The target is a tRNA(Ile)-lysidine synthase substrate-binding domain-containing protein from Cellulomonadaceae, and the sequence shown may be just one domain of it. The site lies near its N-terminus, spanning a short strand, two helical stretches and the loop between them. The binder is a nanobody (VHH), numbered sequentially rather than by an antibody scheme.

Target sequence: MVVDVRVLAGALDAVRRRALRLAAVQAGCPAGSLHRVHVLALDALVVDWHGQGPVDLPGGVAARRACGRLFLGPAGPEHDGRQER

Starting nanobody: EVQLVESGGGLVQAGESLRLSCAASGSITNVLFMGWYRQPPGKQREGVAAIDVEGFTAYAESVKGRFAISKANAKNTVYLQMNSLRPEDTAVYYCKVARVSGDYWGQGTQVTVSS

Co-folded model of the target and the binder:
Amino acid sequence: MVVDVRVLAGALDAVRRRALRLAAVQAGCPAGSLHRVHVLALDALVVDWHGQGPVDLPGGVAARRACGRLFLGPAGPEHDGRQER
Amino acid sequence: EVQLVESGGGLVQAGESLRLSCAASGSITNVLFMGWYRQPPGKQREGVAAIDVEGFTAYAESVKGRFAISKANAKNTVYLQMNSLRPEDTAVYYCKVARVSGDYWGQGTQVTVSS
């Protein structure tokens, strides 16, 4: 899952945070496990960026920012993409 | 490709109401939210109201209680009801559709509120 940070920048806080939650769920996070602390950590990659490392999310998902984009997907650089469910 | 067509702008007196419409043509995929932005004369464009795919609405503090965003059943049209208008609401109003990979903007519609 890849999201252009510019789409989110300048958006109203509440809508931006809900969009980030939706993106995390689409990347494989269980909706029931995704709480405010996770959404706020994601939001910091957009509105409080200073080169910080990946954010760990529920369901084995990680989020990182590079080159003006958010990348959400399986945790770890060598994660096996063949993993079912 | 999506095209956004805005309508409903105009010149009104303070205290009056306007309703803006934004119709999206074409198929929209991967939508995160839709909303209205405005650019006052000599100022930067700012967010006014937004509605996400689940129907959640958000507003800038300066318009809460006066403006209402809604969308039609087909999800292709977004409205902004603007009540109790003030001279400070004078701006070009833009519709935006925010998608995962990028956004679409309308051409803008002028709203002018005289005292």

Every structure and every effect on binding here is computed, not measured. Each step makes substitutions in the nanobody and compares the result with the current lead, initially the starting design.

Problem: Step 1 combines D52G and D103A. In CDR2, D52 forms a salt bridge with target R18; in CDR3, D103 grazes target V7. Does the pair improve or worsen predicted binding?

Solution: It worsens it. A103 rests against V7, but G52 keeps no consistent contact, and binder A58 and V100 lose target L12 and M1, respectively. The missing salt bridge is a plausible cause, though neither substitution is tested alone.

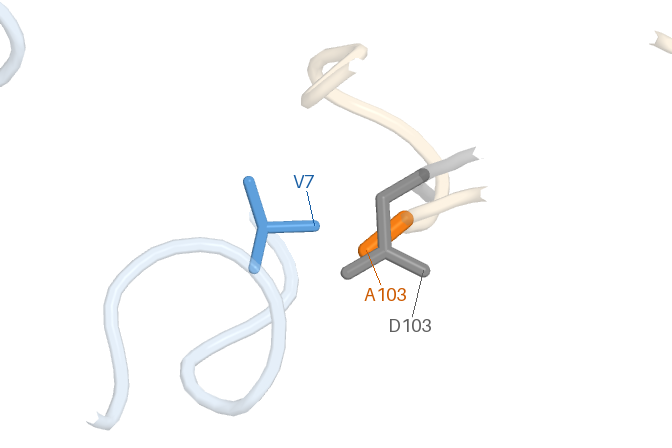
D103A beside target V7, with the old side chain in gray, the new one in orange and target residues in blue. Here and below, any dashes link polar atoms that lie close in one sampled model; a bond that most other predictions lack is treated as absent in the text.

Problem: Step 2 makes F56L in CDR2, where F56 lies against target A14 and R18. Is the variant a predicted gain, a loss, or neutral?

Solution: A large loss. L56 keeps R18 but loses A14. Leucine is also hydrophobic, so the ring's breadth and flatness probably matter for covering this helix.

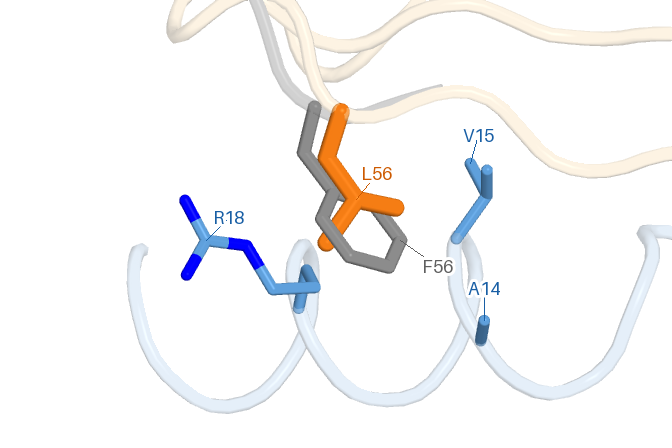
F56L with target A14, V15 and R18.

Problem: Step 3 pairs D52G with V100N. D52 bridges to target R18, while V100 in CDR3 touches target M1 and V3 and makes a backbone-to-backbone hydrogen bond with D4. Is the variant expected to bind less or more avidly than the current lead?

Solution: Less avidly. N100 retains V3 and the backbone bond but loses M1, and the salt bridge from position 52 is gone. Either loss could contribute.

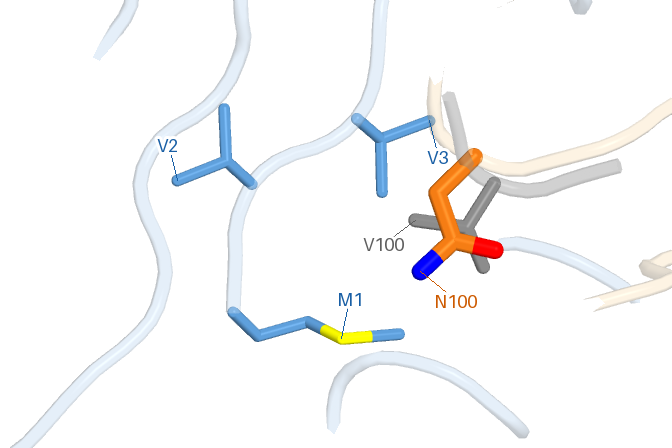
V100N with target M1, V2 and V3.

Problem: Step 4 makes F33L and Y59N. F33 in CDR1 covers target A11, V15 and A19; Y59 in CDR2 brushes target L12. Predict the consequence for target engagement.

Solution: Probably much weaker engagement. The model cannot place the nanobody reliably, so new contacts cannot be read. F33 has more contact to lose, making it the likelier cause.

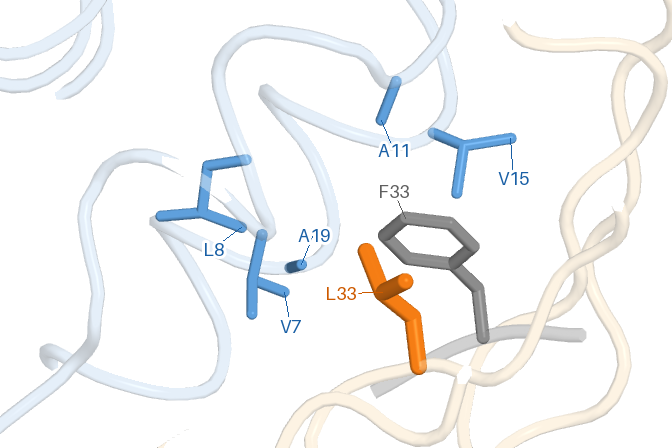
F33L with target V7, L8, A11, V15 and A19.

Problem: Step 5 joins L32Y to D52N. L32 in CDR1 touches target A19, and D52 pairs with target R18. Is modelled binding improved or worsened?

Solution: Worsened. Y32 adds target V3, but neutral N52 only skims R18. Binder E54 also loses its salt bridge to R18, F33 loses A19, and V100 loses V3. The missing charge or a shift around tyrosine could be responsible.

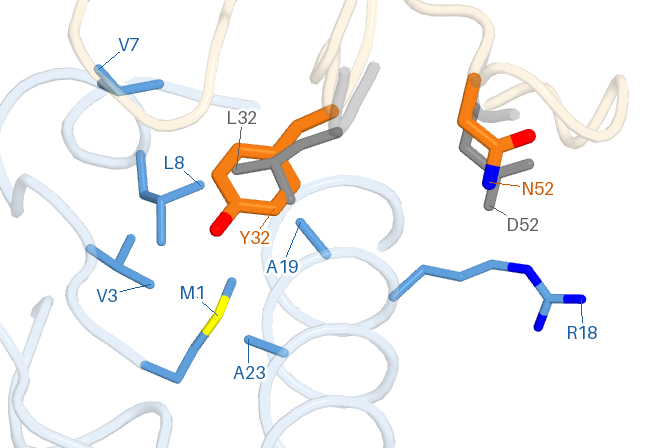
L32Y and D52N amid target residues including V3, R18 and A19.

Problem: Step 6 introduces F33R and Y59M. F33 sits on target A11, V15 and A19, and Y59 is at the edge of target L12. Label the predicted effect as gain, loss, or neutral.

Solution: Loss, and a large one. No trustworthy binding arrangement emerges. Arginine's charge would suit this nonpolar patch poorly, although Y59M may share the blame.

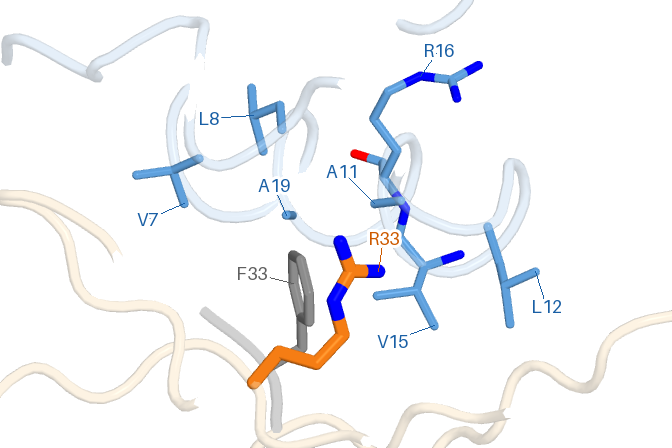
F33R laid onto the earlier design's pose, near target residues including A11, V15 and A19.

Problem: Step 7 makes V53F and V100P. V53 in CDR2 hardly reaches target L22; V100 contacts target M1 and V3 and bonds to the D4 backbone. Should the modelled variant bind less or more avidly?

Solution: More avidly, and both substitutions enter the current lead. F53 settles against L22, while P100 preserves valine's contacts. Proline has no backbone NH, so the bond presumably uses its carbonyl. Better hydrophobic coverage, a stiffer CDR3, or both may explain the gain.

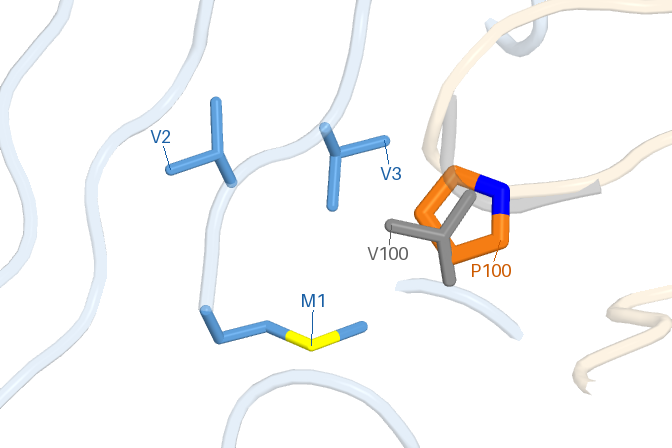
V100P with target M1, V2 and V3.

Problem: Step 8 makes F33S, replacing the ring that meets target A11, V15 and A19. What is the expected consequence for engagement?

Solution: Probably far weaker engagement. S33 just brushes V15. Binder Y37 gains a hydrogen bond to the target G10 backbone, but binder K96 loses its bond to the V7 backbone. This lone substitution shows that F33 matters in the model, probably by burying the nonpolar patch.

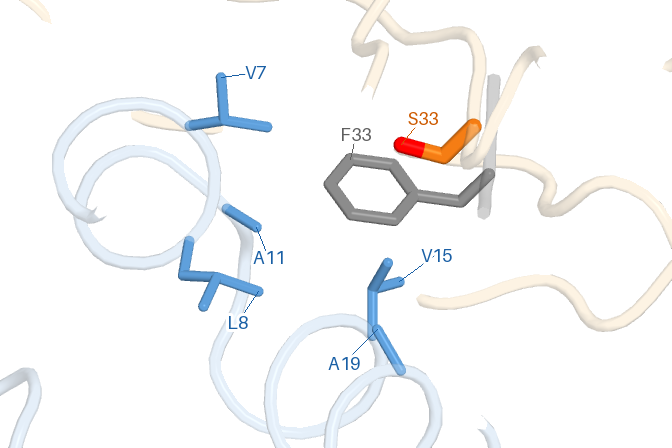
F33S with target V7, L8, A11, V15 and A19.

Problem: Step 9 combines F53Y and R99G. F53 rests on target L22, and R99 in CDR3 grazes target V7. Does predicted binding improve or worsen?

Solution: It worsens sharply. Y53 holds no lasting contact, while G99 still grazes V7. The hydroxyl may fit poorly beside leucine, or glycine may loosen CDR3.

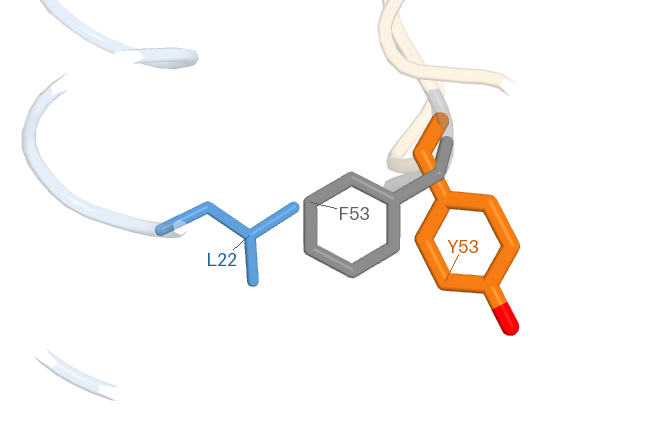
F53Y beside target L22.

Problem: Step 10 makes F53W, changing the ring that contacts target L22. Is this a computed gain, a loss, or neutral?

Solution: A loss. W53 makes only glancing contact with L22 despite being larger. Together with the tyrosine variant, this suggests that phenylalanine's particular shape matters more than bulk.

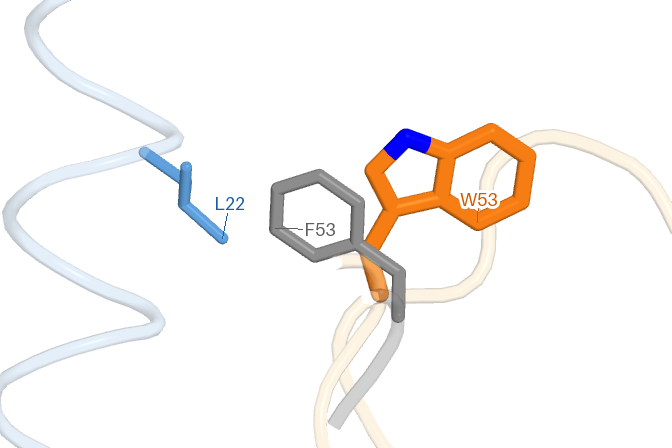
F53W beside target L22.

Problem: Step 11 pairs F56V with G102P. In the current lead, F56 spans target A14, V15 and R18, and G102 in CDR3 skims target V7. Is binding predicted to be less or more avid?

Solution: Much less avid. V56 retains only R18 and P102 drifts from the target, although binder D52 gains packing against R18. The lost helix coverage echoes F56L, and proline may also distort the loop.

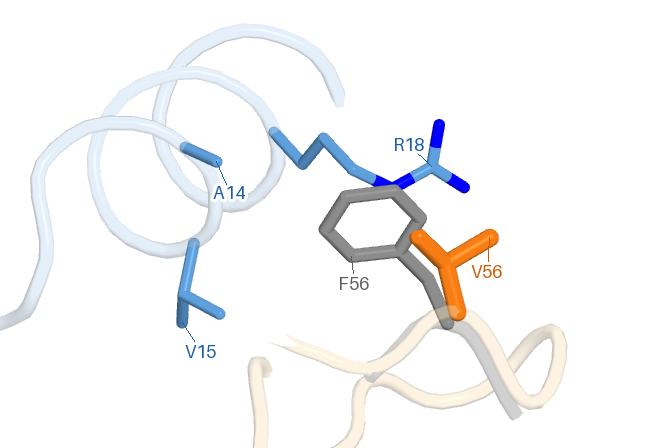
F56V with target A14, V15 and R18.

Problem: Step 12 makes F56L and Y59W. F56 covers target A14, V15 and R18, while Y59 lightly meets target L12. Predict the effect on engagement.

Solution: Probably much weaker engagement. L56 holds only R18, W59 remains marginal at L12, and binder E54 loses its salt bridge. F56L alone already gives a large predicted loss, and tryptophan shows no sign of compensating.

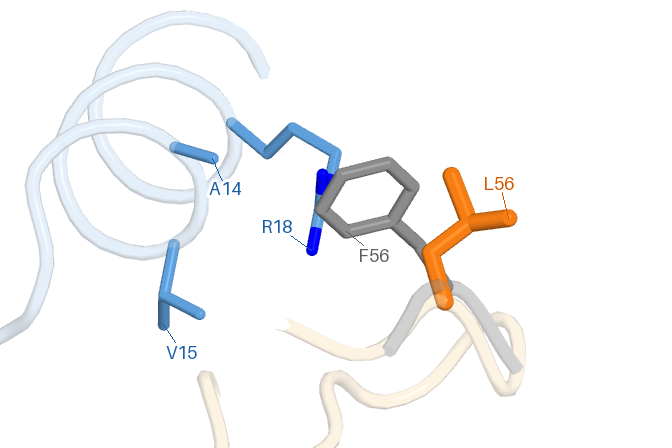
F56L with target A14, V15 and R18.

Problem: Step 13 makes P100V and D103F. P100 touches target M1 and V3 and bonds to the D4 backbone; D103 now lies against target V7. Do they improve or worsen computed binding?

Solution: They worsen it greatly. F103 contacts R6 as well as V7, but V100 keeps only M1. Valine makes the D4 bond in the starting design, so its disappearance may reflect the new ring displacing CDR3.

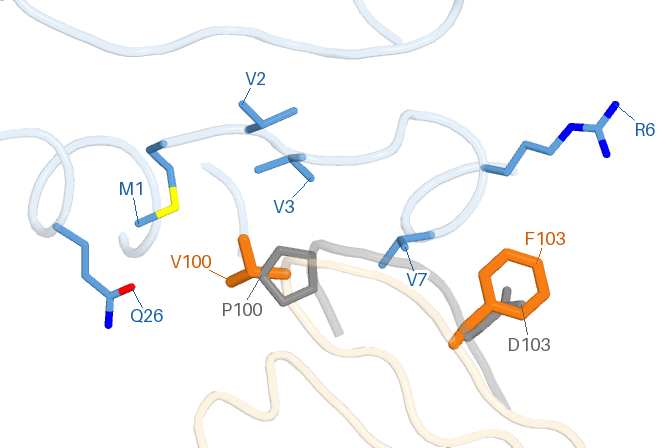
P100V and D103F amid target residues including M1, V3, R6 and V7.

Problem: Step 14 makes A58W in CDR2, where A58 contacts target L12. Would you label the prediction gain, loss, or neutral?

Solution: A large loss. The model finds no dependable placement for the nanobody. Tryptophan is probably too bulky for the space beside L12.

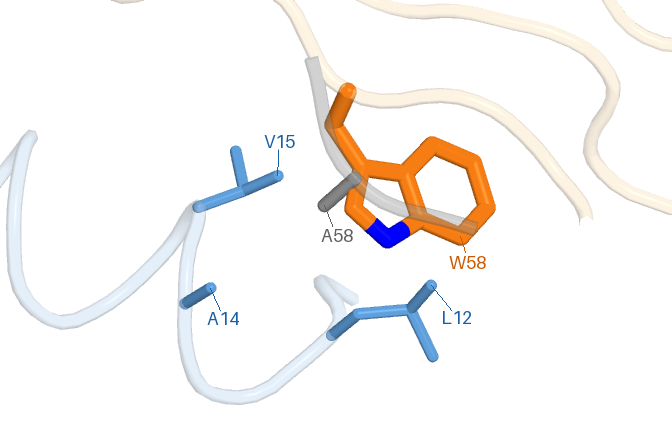
A58W with target L12, A14 and V15.

Problem: Step 15 combines D52E and D103Q. D52 forms its salt bridge with target R18, and D103 leans on target V7. Is the variant expected to bind less or more avidly?

Solution: Less avidly. E52 keeps the bridge and also packs along R18, Q103 keeps V7, and binder A58 gains target V15. The contacts do not explain the decline.

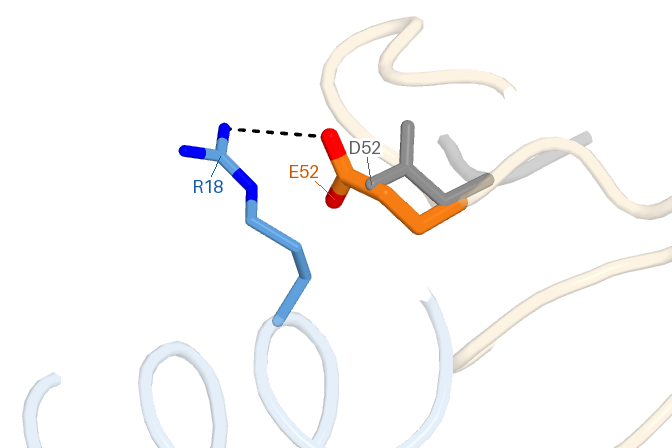
D52E beside target R18.

Problem: Step 16 makes A58D and G102R. A58 touches target L12, and G102 brushes target V7. What consequence do you predict for engagement?

Solution: Probably stronger engagement, and both substitutions are carried forward. D58 contacts L12, A14 and V15 and hydrogen bonds to the backbone of A14 and V15. These lie in a helix's first turn, whose free NH groups suit a compact carboxylate. R102 still only brushes V7, so this helix capping is the likelier explanation, though it is not isolated.

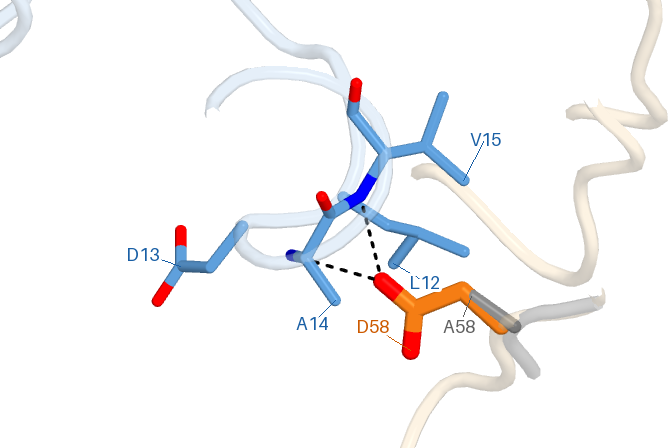
A58D with target L12, D13, A14 and V15.

Problem: Step 17 introduces L32E and P100E. L32 meets target A19, while P100 meets target M1 and V3 and bonds to the D4 backbone. Is predicted binding improved or worsened?

Solution: Greatly worsened. The modelled complex is too uncertain to assign contacts. Both substitutions put charge against nonpolar surface, which probably costs water contacts without supplying a partner.

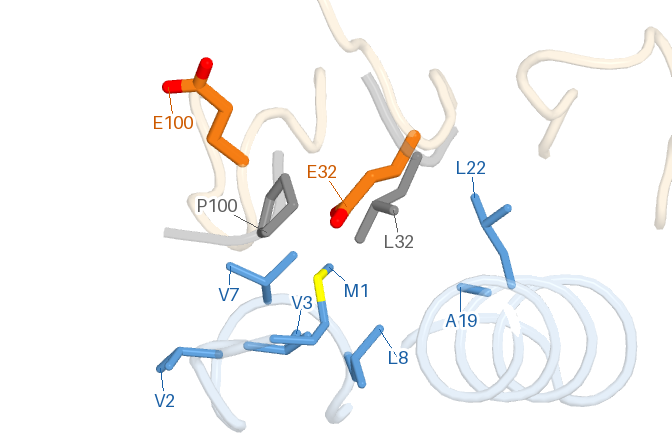
L32E and P100E laid onto the earlier design's pose, near target residues including M1, V3 and A19.

Problem: Step 18 makes L32F, where the leucine contacts target A19. Label the modelled effect as gain, loss, or neutral.

Solution: Gain, and F32 joins the current lead. It reaches M1, V3, L8, A19, L22 and A23, although binder D58 loses its packing against target V15. The ring appears to fill a hydrophobic hollow between strand and helix. The L32Y variant spans less of it, perhaps because of its hydroxyl or the accompanying D52N.

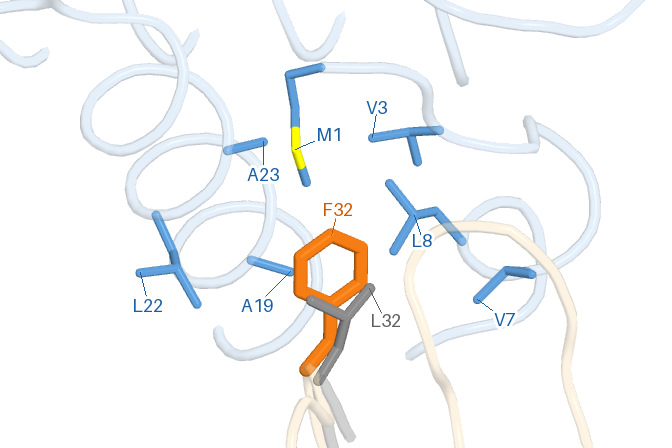
L32F amid target residues including M1, V3, L8, A19, L22 and A23.

The best design overall carries L32F, V53F, A58D, V100P and G102R. Its interface is modelled with confidence, and it is predicted to bind far better than the starting nanobody.

Final nanobody: EVQLVESGGGLVQAGESLRLSCAASGSITNVFFMGWYRQPPGKQREGVAAIDFEGFTDYAESVKGRFAISKANAKNTVYLQMNSLRPEDTAVYYCKVARPSRDYWGQGTQVTVSS

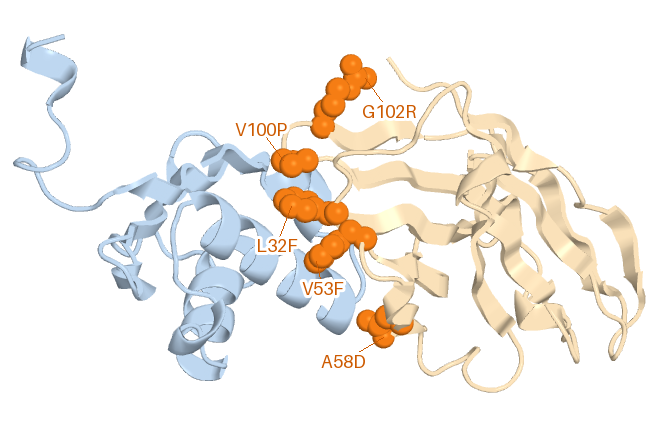
The final complex, with the target pale blue, the binder pale orange and side chains that differ from the start as orange spheres.

For this target, the predictions favor phenylalanines spread across a nonpolar face. Binder F32 fills the hollow between strand and helix, F33 covers target L8, A11, V15 and A19, F53 meets L22, and F56 lies over A14, V15 and R18. Single substitutions support phenylalanine at each of these positions, and binder A50 adds contact with V15.

Around that core, the favored design has acidic side chains with specific partners: binder D52 and E54 for target R18, and D58 for the exposed backbone of A14 and V15. In CDR3, P100 touches target M1 and bonds to the D4 backbone, K96 bonds to the V7 backbone, and D103 lies against V7. Support for D52, D58 and P100 comes from paired substitutions, and E54 and K96 are never varied.

The predictions argue against shrinking the rings at 33 and 56 or placing tryptophan at 53 or 58. Less certainly, they disfavor removing the charge at 52 and putting charged side chains at 32, 33 or 100, which face nonpolar surface.